# Substitutions in a minibinder against a DUF5069 protein

A tryptophan in a loop marks this site, with acidic, basic and aromatic side chains around it. The target is a DUF5069 domain-containing protein from a Chloroflexota bacterium, possibly one domain of it. Every structure and outcome here is predicted by computer, and none is measured.

Target: MLRSCCILSPRCAMDLTKDVPRSPYEKLGSINFLPRSIDKARAELAGTLGDYVWRIGRTERLLDFLGIEQDEFIEAIRIHKTDQAVWAWIKQRMTPRSSDEIDAHNKLQATDEPKAGSTWDWPSFRGFLEDCGHGHRDDIRRHFDRLDLDEGREVPQGGRTDW

Starting binder: NSGNASMTPRMFERFLKMLKRMLEKSPDLSAGQKEELYEKFVEYMGEIFVYLGKNITRSDIKHFFEKYPEFSVEADKVLELFENALDQ

The predicted pose of the binder on its target:
């Protein structure tokens, strides 16, 4: 709640040495994770990214879906000072996507979970939760919920379902 | 070009726990080799933090496996794990 911002106001430079980015579940233009990636880009431009990174991982997958390159994205964030202005630019620039394609992308990302045989396997996932004080949450299986718990947001029993 | 990502000492601590768990399951190394890899990796990266005063990059991991090619069978997994630890 305290992290919620009115979408009509400018998004100030984000200091990720003192705060956390928006939840991976949050959406802009109906696309989840995009607010989080914007927070990280603003923090990079301000030199306050802290322990976060944005050029690899889930932001990279998001930008691949949008058909927007990393340097292009960060420049757009430098120029466009509000979420509304950023979204207006993205909407015009992105690879055209149907609502079904956006929904499928959102579902794929929001339901992402550890895979046996990969380096992000179930023991690593459980170890992460234990390390951040949430090892008792045997009901959590998804990476977005892992990030919310690590960052101090509440996660309902079984994880969020409104993605 | 995603080569600029770097790992702080605090993130490295998380990474080391993940690395230890991954090595415990490795079919490619003996128990002694797993211990040796872990100890040399911690020492190598610790020197980068302490003596070079910089965060760990993907290139530093590649250089570790160039120095200790007997562990190269794990290199791709360790690089993937580096990216997983930064997945925030």
């Amino acid at each position: 709640m305290l992290r919620s911002c009115c979408i009509l106001s400018p998004r100030c430079a984000m200091d990720l040495t003192k705060d956390v980015p928006r939840s991976p579940y949050e959406k802009l233009g109906s696309i989840n994770f995009l607010p989080r990636s914007i927070d990280k880009a603003r923090a990079e431009l301000a030199g306050t990214l802290g322990d976060y990174v944005w050029r690899i991982g889930r932001t990279e997958r998001l930008l691949d879906f949008l058909g927007i390159e990393q340097d292009e994205f960060i420049e757009a964030i430098r120029i466009h000072k509000t979420d509304q202005a950023v979204w207006a630019w993205i909407k015009q620039r992105m690879t055209p996507r149907s609502s079904d394609e956006i929904d499928a992308h959102n579902k794929l990302q929001a339901t992402d979970e550890p895979k046996a045989g990969s380096t992000w396997d179930w023991p690593s996932f459980r170890g992460f939760l234990e390390d951040c004080g949430h090892g008792h949450r045997d009901d959590i299986r998804r990476h977005f919920d892992r990030l919310d718990l690590d960052e101090g947001r509440e996660v309902p029993q079984g994880g969020r379902t409104d993605w | 070009n995603s080569g600029n990502a770097s790992m702080t000492p605090r993130m490295f601590e998380r990474f080391l726990k993940m690395l230890k768990r991954m090595l415990e399951k490795s079919p490619d190394l003996s128990a002694g080799q797993k211990e040796e890899l872990y100890e040399k990796f911690v020492e190598y990266m610790g020197e980068i933090f302490v003596y070079l005063g910089k965060n760990i990059t993907r290139s530093d991991i590649k250089h570790f496996f160039e120095k200790y090619p007997e562990f190269s069978v794990e290199a791709d997994k360790v690089l993937e794990l580096f990216e997983n630890a930064l997945d925030q």

The 88-residue binder meets the target mainly through helices 1 and 4 and its terminal loops. Substitutions are always in the binder. Each trial is compared with the parent sequence, the best design so far, which changes only where stated.

## Trial 1

In helix 4, E80 touches target T119, while N84 hydrogen-bonds to T119 and lies against target W120. What does E80->T/N84->F do?

Result: Computed binding goes down. T80 still touches T119, and F84 reaches target W120, S124, F125, F128, H143 and R146. However, the binder shifts, losing the T119 hydrogen bond and K25's salt bridge to target D121. The added nonpolar contact apparently fails to compensate.

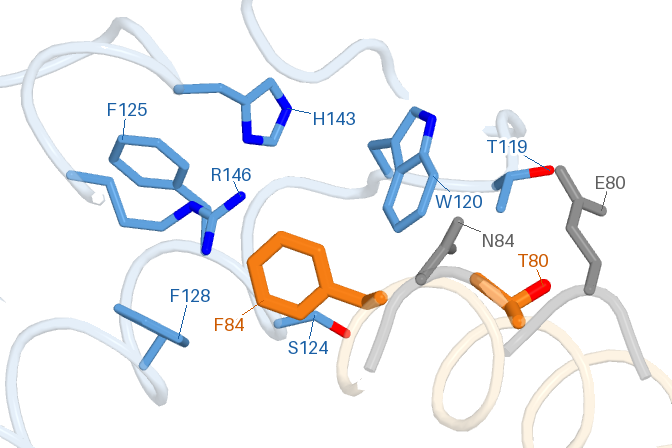
N84->F and E80->T near target T119, W120 and F128, with old side chains gray, new ones orange and target residues blue. These views use one predicted model apiece and draw its polar contacts as dashes; the text counts only contacts that most of the models share.

## Trial 2

R21 in helix 1 rests on target G127 and forms a salt bridge with target D131; L81 in helix 4 touches target T119. How does R21->Y/L81->R fare?

Result: The calculation disfavors it and finds no reliable binding position. Tyrosine cannot replace the salt bridge, though putting a charge at 81 may also hurt.

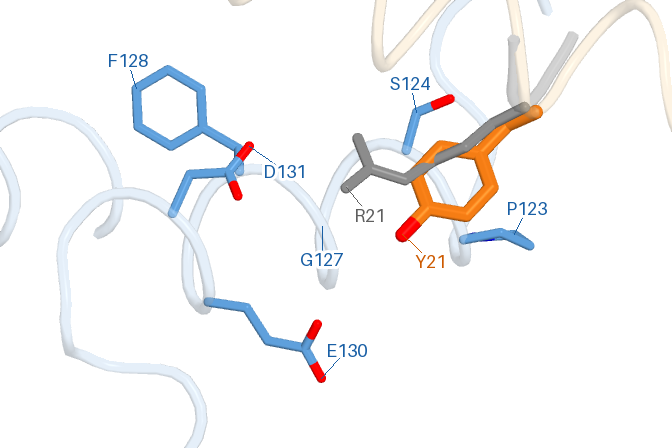
R21->Y near target G127, E130 and D131.

## Trial 3

T8, in the N-terminal loop, hydrogen-bonds to target D51, and K17 in helix 1 touches target D131. What follows from T8->Y/K17->H?

Result: Binding is predicted to weaken. Y8 has no lasting contact and H17 only grazes D131. Binder Q88 gains a hydrogen bond to target V53's backbone, but A5 leaves target I56 and K25's salt bridge goes. The original residues probably suit these acidic partners better.

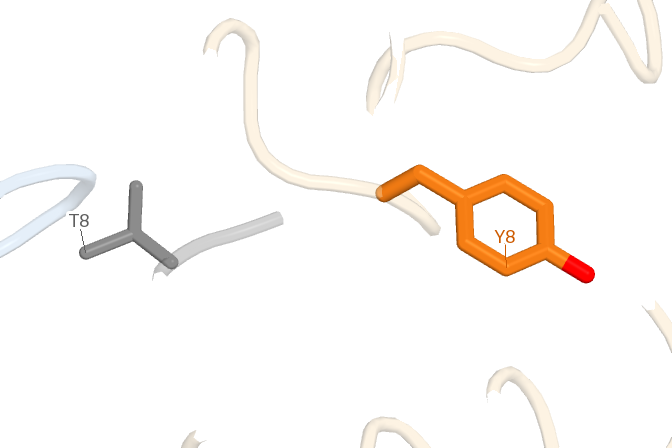
T8->Y, with the old binder overlaid on the new pose.

## Trial 4

Binder R58 in helix 3 has no regular target contact. D87, in the C-terminal loop, forms salt bridges with the target's own R58 and R146. What about R58->F/D87->L?

Result: The pair comes out behind in the prediction, and its placement is uncertain. Leucine offers the target arginines no countercharge, a likelier cause than the change in helix 3.

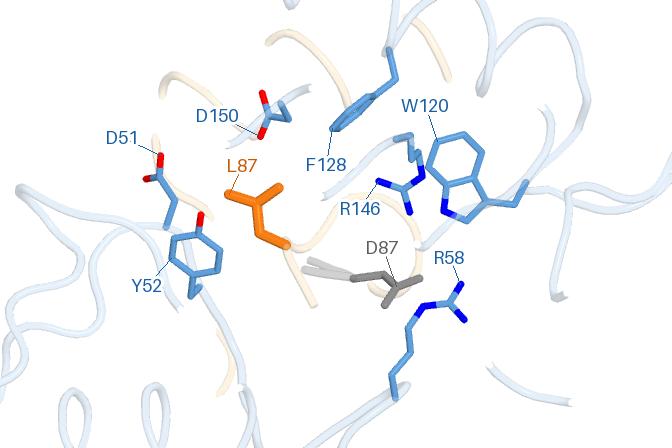
D87->L near target R58, W120 and R146.

## Trial 5

M11 in helix 1 lies against target D51, while loop residue S30 makes no consistent contact. Does M11->Q/S30->D matter?

Result: Computed binding is about level. Q11 hydrogen-bonds to D51's backbone, D30 stays unengaged, and binder R21 moves from target G127 to P123 and S124. Losing T8's hydrogen bond to D51 and R14's salt bridge to target D150 may offset the gains.

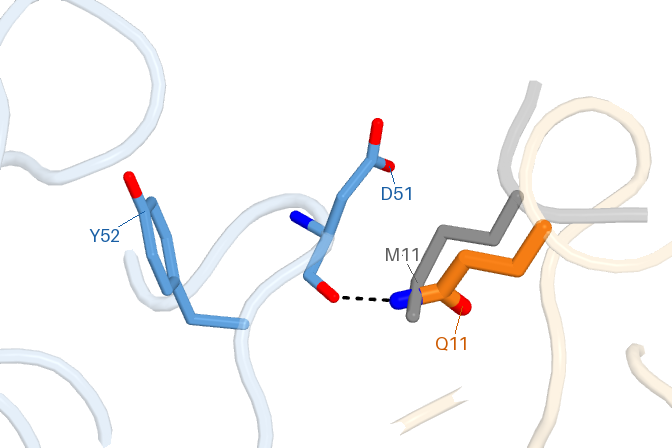
M11->Q near target D51 and Y52.

## Trial 6

R10 in helix 1 pairs with target D51, and D87 with target R58 and R146. What is the effect of R10->H/D87->S?

Result: It is predicted to diminish binding greatly, leaving no dependable pose. Serine and a mostly neutral histidine probably sacrifice salt bridges on both sides, and their shares cannot be separated.

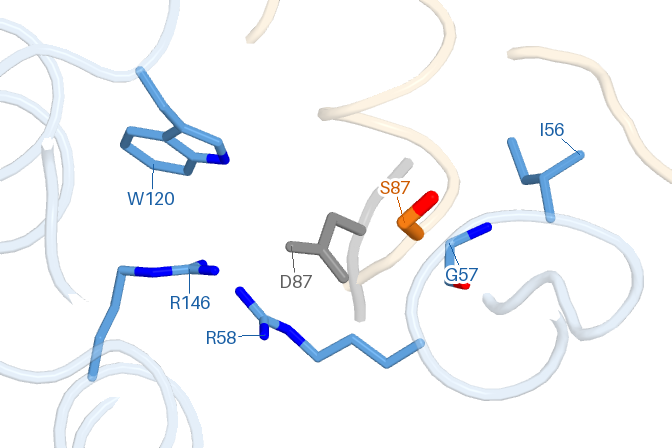
D87->S overlaid on the parent's pose, near target R58 and R146.

## Trial 7

K25 in helix 1 forms a salt bridge with target D121, and E80 touches target T119. Where does K25->E/E80->H land?

Result: Far ahead in the prediction, so both substitutions enter the parent sequence. E25 gives up the salt bridge and just brushes target P123, while H80 stays against T119. Binder N84 gains hydrogen bonds to T119's backbone and to target W120. A closer fit to this loop may explain the gain, but neither substitution can be credited alone.

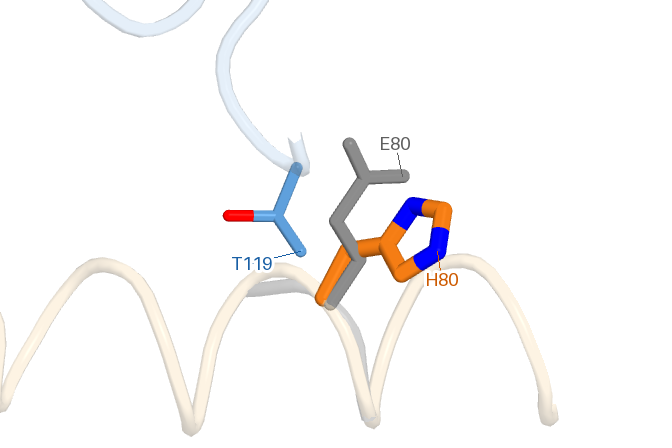
E80->H beside target T119, with the old binder overlaid on the new pose.

## Trial 8

R21 still meets target G127 and D131, while E83 in helix 4 only skims target T119. What does R21->Y/E83->L bring?

Result: Computed binding drops sharply, with no settled arrangement of the chains. Since E83 makes so little contact, the lost R21 salt bridge is the stronger suspect.

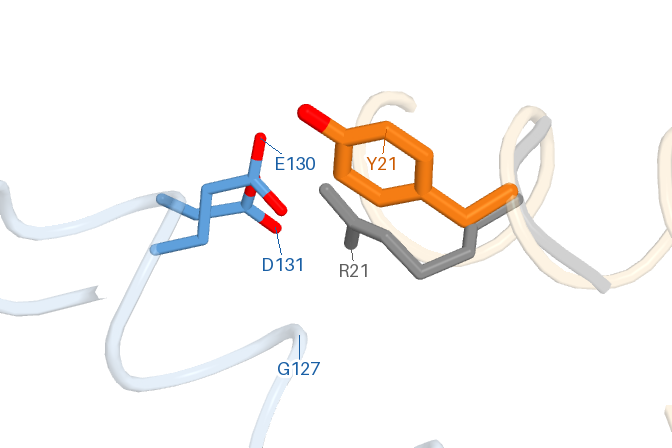
R21->Y overlaid on the parent's pose, near target G127, E130 and D131.

## Trial 9

The same residues, R21 at target D131 and E83 near target T119, now change differently. How does R21->Q/E83->P compare?

Result: The calculation strongly disfavors it and cannot place the binder reliably. Glutamine is polar but lacks arginine's charge, and proline may separately disrupt helix 4.

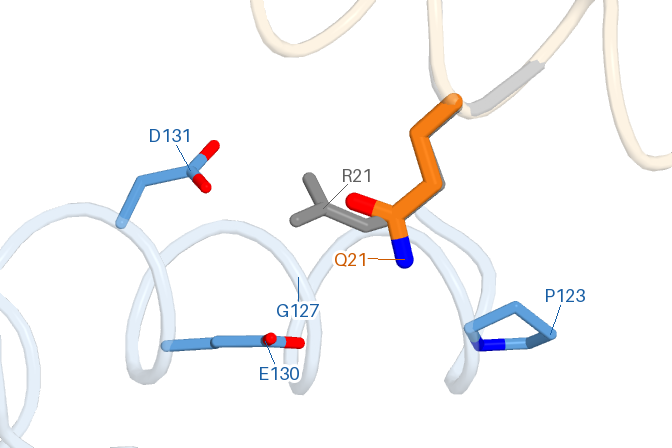
R21->Q overlaid on the parent's pose, near target P123, G127, E130 and D131.

## Trial 10

R21 pairs with target D131. D87 pairs with target R58 and R146 and now also hydrogen-bonds to target W120. What happens with R21->L/D87->L?

Result: Binding is predicted to weaken severely, and the pose becomes uncertain. Both leucines face charged partners they cannot satisfy, so either could be responsible.

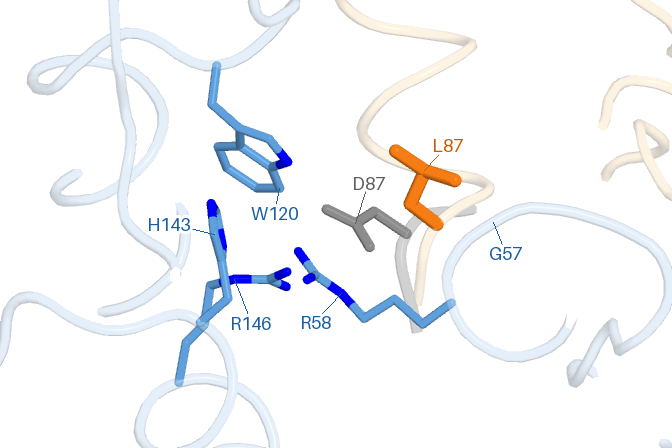
D87->L overlaid on the parent's pose, near target R58, W120 and R146.

## Trial 11

L86 in helix 4 sits against target V53 and I56, and R21 against target G127 and D131. What is predicted for R21->P/L86->Y?

Result: The variant comes out far behind, without a trustworthy pose. Proline removes the charge and probably distorts helix 1, which leaves the effect of Y86 unclear.

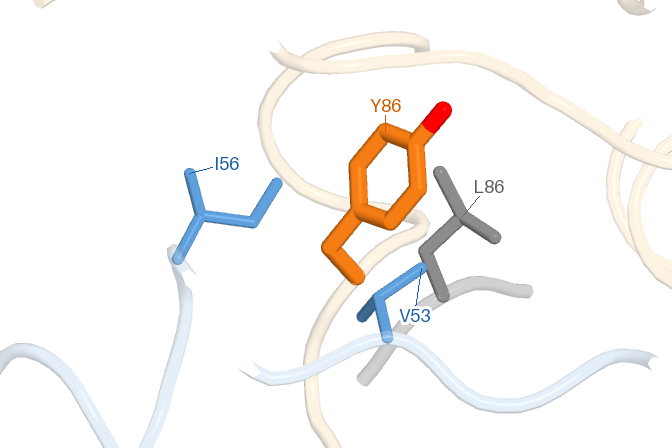
L86->Y near target V53 and I56.

## Trial 12

G3 in the N-terminal loop has no lasting target contact, and E25 brushes target P123. What does G3->E/E25->R change?

Result: Computed binding goes up, and both substitutions join the parent sequence. E3 remains unengaged, while R25 settles against P123. Arginine's length may improve that fit, and its charge may suit nearby target D121, although no salt bridge appears. A contribution from E3 cannot be excluded.

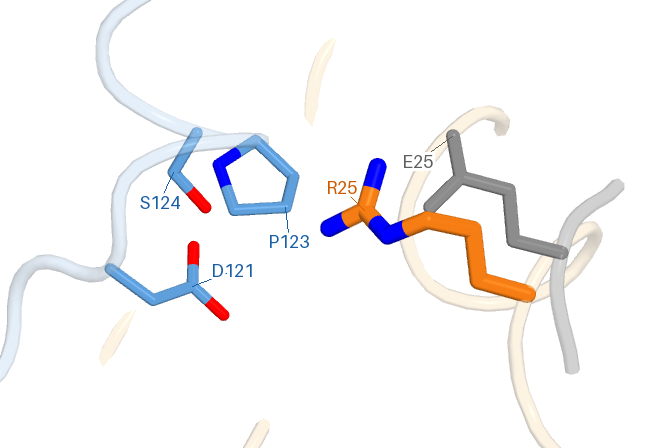
E25->R near target D121, P123 and S124.

## Trial 13

H80 touches target T119. The terminal Q88 lies against target Y52 and hydrogen-bonds to target R36, K40 and the backbone of D51 and V53. How does H80->E/Q88->R do?

Result: It is predicted to diminish binding substantially. E80 hydrogen-bonds to T119, and R88 touches target L147, hydrogen-bonds to Y52 and pairs with target D150. Yet the bonds to R36, D51 and V53 disappear, and binder D87 lies less closely against target W120. Glutamine may fit this polar niche better, though reverting position 80 could also be costly.

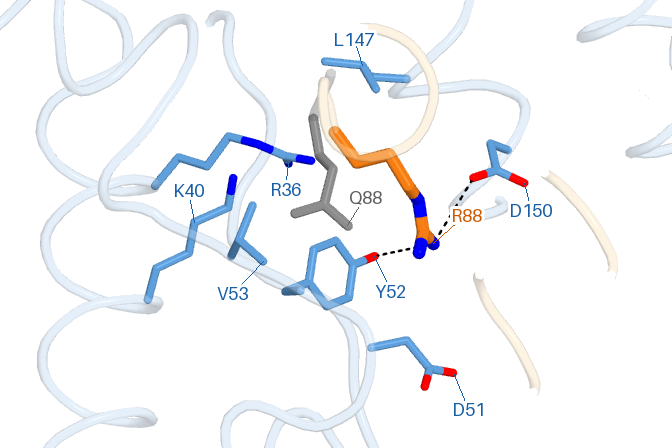
Q88->R near target R36, K40, Y52 and D150.

## Trial 14

Loop residue D28 has no regular target contact, while N84 hydrogen-bonds to target T119 and W120. What comes of D28->E/N84->D?

Result: The calculation disfavors the pair. E28 stays unengaged, and D84 still bonds to both residues but loses T119's backbone. Binder M11 gains target Y52, while R21 loses a salt bridge to target E130 and D87 loosens against W120. Aspartate's side chain cannot donate a hydrogen bond as asparagine's does, which may explain the decline.

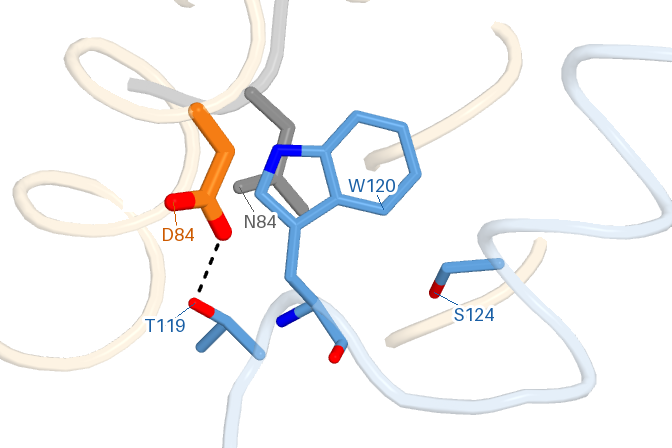
N84->D near target T119, W120 and S124.

## Trial 15

R14 in helix 1 lies against target F128 and pairs with target D150; H80 touches target T119. What does R14->N/H80->S yield?

Result: Computed binding falls steeply. S80 still touches T119, but N14 makes no sustained contact, and binder N84 loses its hydrogen bond to target W120. Asparagine probably lacks the reach and charge needed at 14, and the smaller serine may add to the loss.

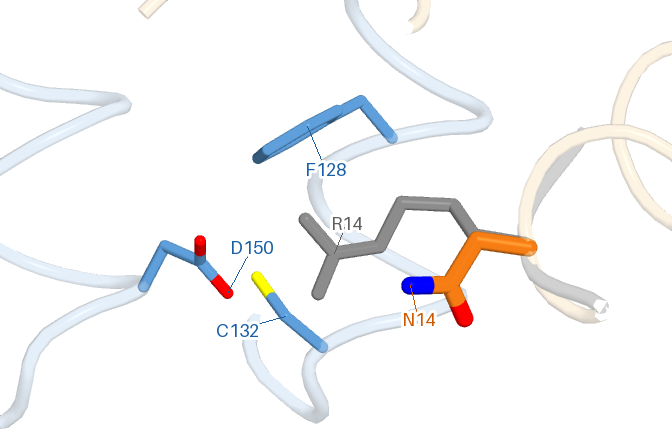
R14->N near target F128, C132 and D150.

## Trial 16

H80 rests on target T119, and L86 on target V53 and I56. How does H80->N/L86->F compare?

Result: Predicted binding is essentially unchanged. Both new residues keep the same partners. Binder M18 gains contact with target S124, G127 and F128, while A5 leaves I56. The nonpolar patch seems to accept a larger side chain, and histidine appears replaceable at 80 in this combination.

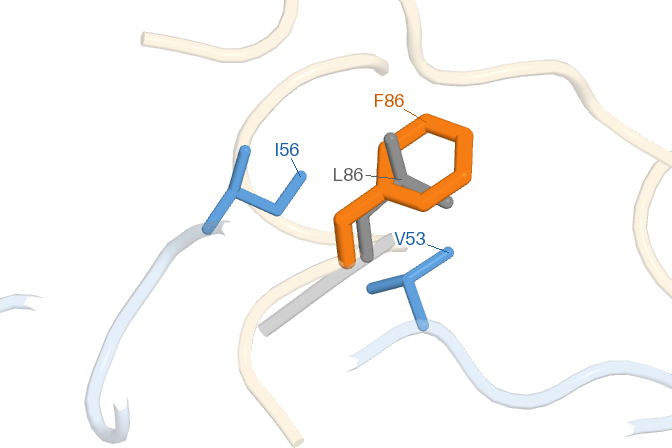
L86->F near target V53 and I56.

## Trial 17

R25 lies against target P123, and N84 hydrogen-bonds to target T119 and W120. What is the effect of R25->K/N84->V?

Result: Binding is predicted to weaken considerably. K25 only grazes P123, and V84 touches T119 and W120 without the hydrogen bonds. Losing the amide is a plausible cause, perhaps compounded by valine's poor suitability for helices and the slighter contact at 25.

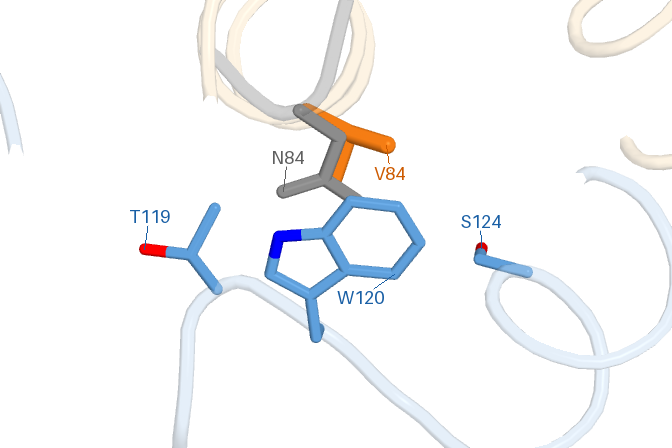
N84->V near target T119, W120 and S124.

## Trial 18

In the N-terminal loop, S2 skims target I56 and A5 sits against it. What does S2->T/A5->M do?

Result: It comes out far behind in the prediction. T2 loses contact, while M5 stays on I56. At the binder's other end, N84 and Q88 each lose a hydrogen bond, to target T119 and K40 respectively, and D87 loosens against target W120. The local contacts do not explain these distant losses.

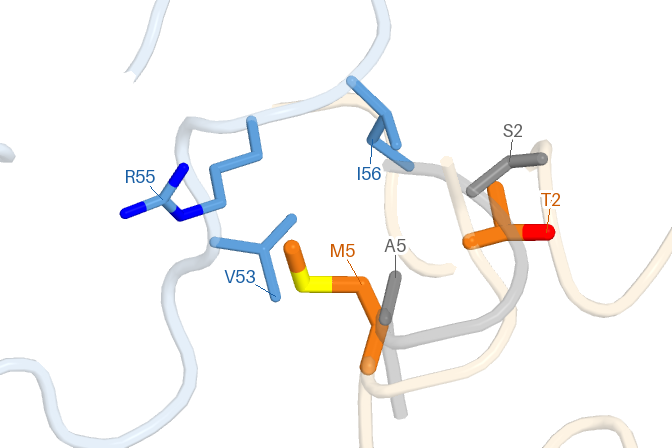
A5->M and S2->T near target V53, R55 and I56.

## The best design

The best design comes from trial 12 and differs from the start by G3->E/K25->R/E80->H. Its predicted binding is much stronger, and its interface is modelled with confidence.

Final binder: NSENASMTPRMFERFLKMLKRMLERSPDLSAGQKEELYEKFVEYMGEIFVYLGKNITRSDIKHFFEKYPEFSVEADKVLHLFENALDQ

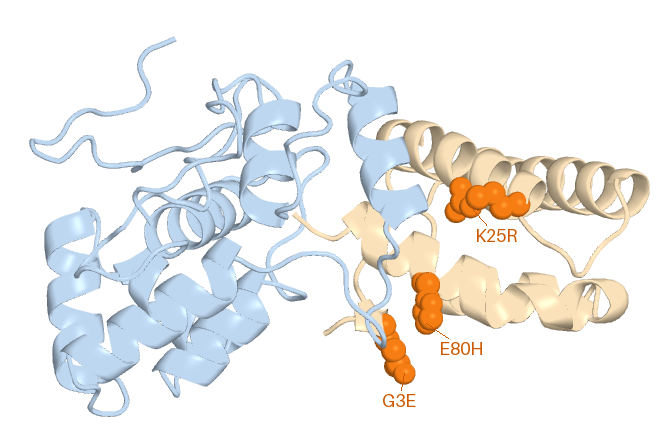
The whole complex, with the target pale blue, the binder pale orange and side chains that differ from the start as orange spheres.

## What this target wants

Because every trial changes two residues, preferences at single positions remain inferences.

Along helix 1, the predictions favor long, positive side chains facing the target's acids: R10 at D51, R14 at D150 and F128, and R21 at E130 and D131. Binder T8 and K17 support this face, and R25 fits against target P123.

At the C-terminal end, they favor precise polar contacts: N84's amide at target T119 and W120, D87's negative charge at target R58 and R146, and Q88 among target R36, K40 and residues 51 to 53. Histidine, or possibly asparagine, suits binder position 80. Leucine or phenylalanine at 86 covers target V53 and I56, with a small alanine at 5 also meeting I56.

The predictions argue against removing the charges at binder positions 10, 14, 21 and 87, replacing the amides at 84 and 88, or putting proline into the contacting helices. Extra contacts are no guarantee of better computed binding when existing hydrogen bonds and salt bridges are lost.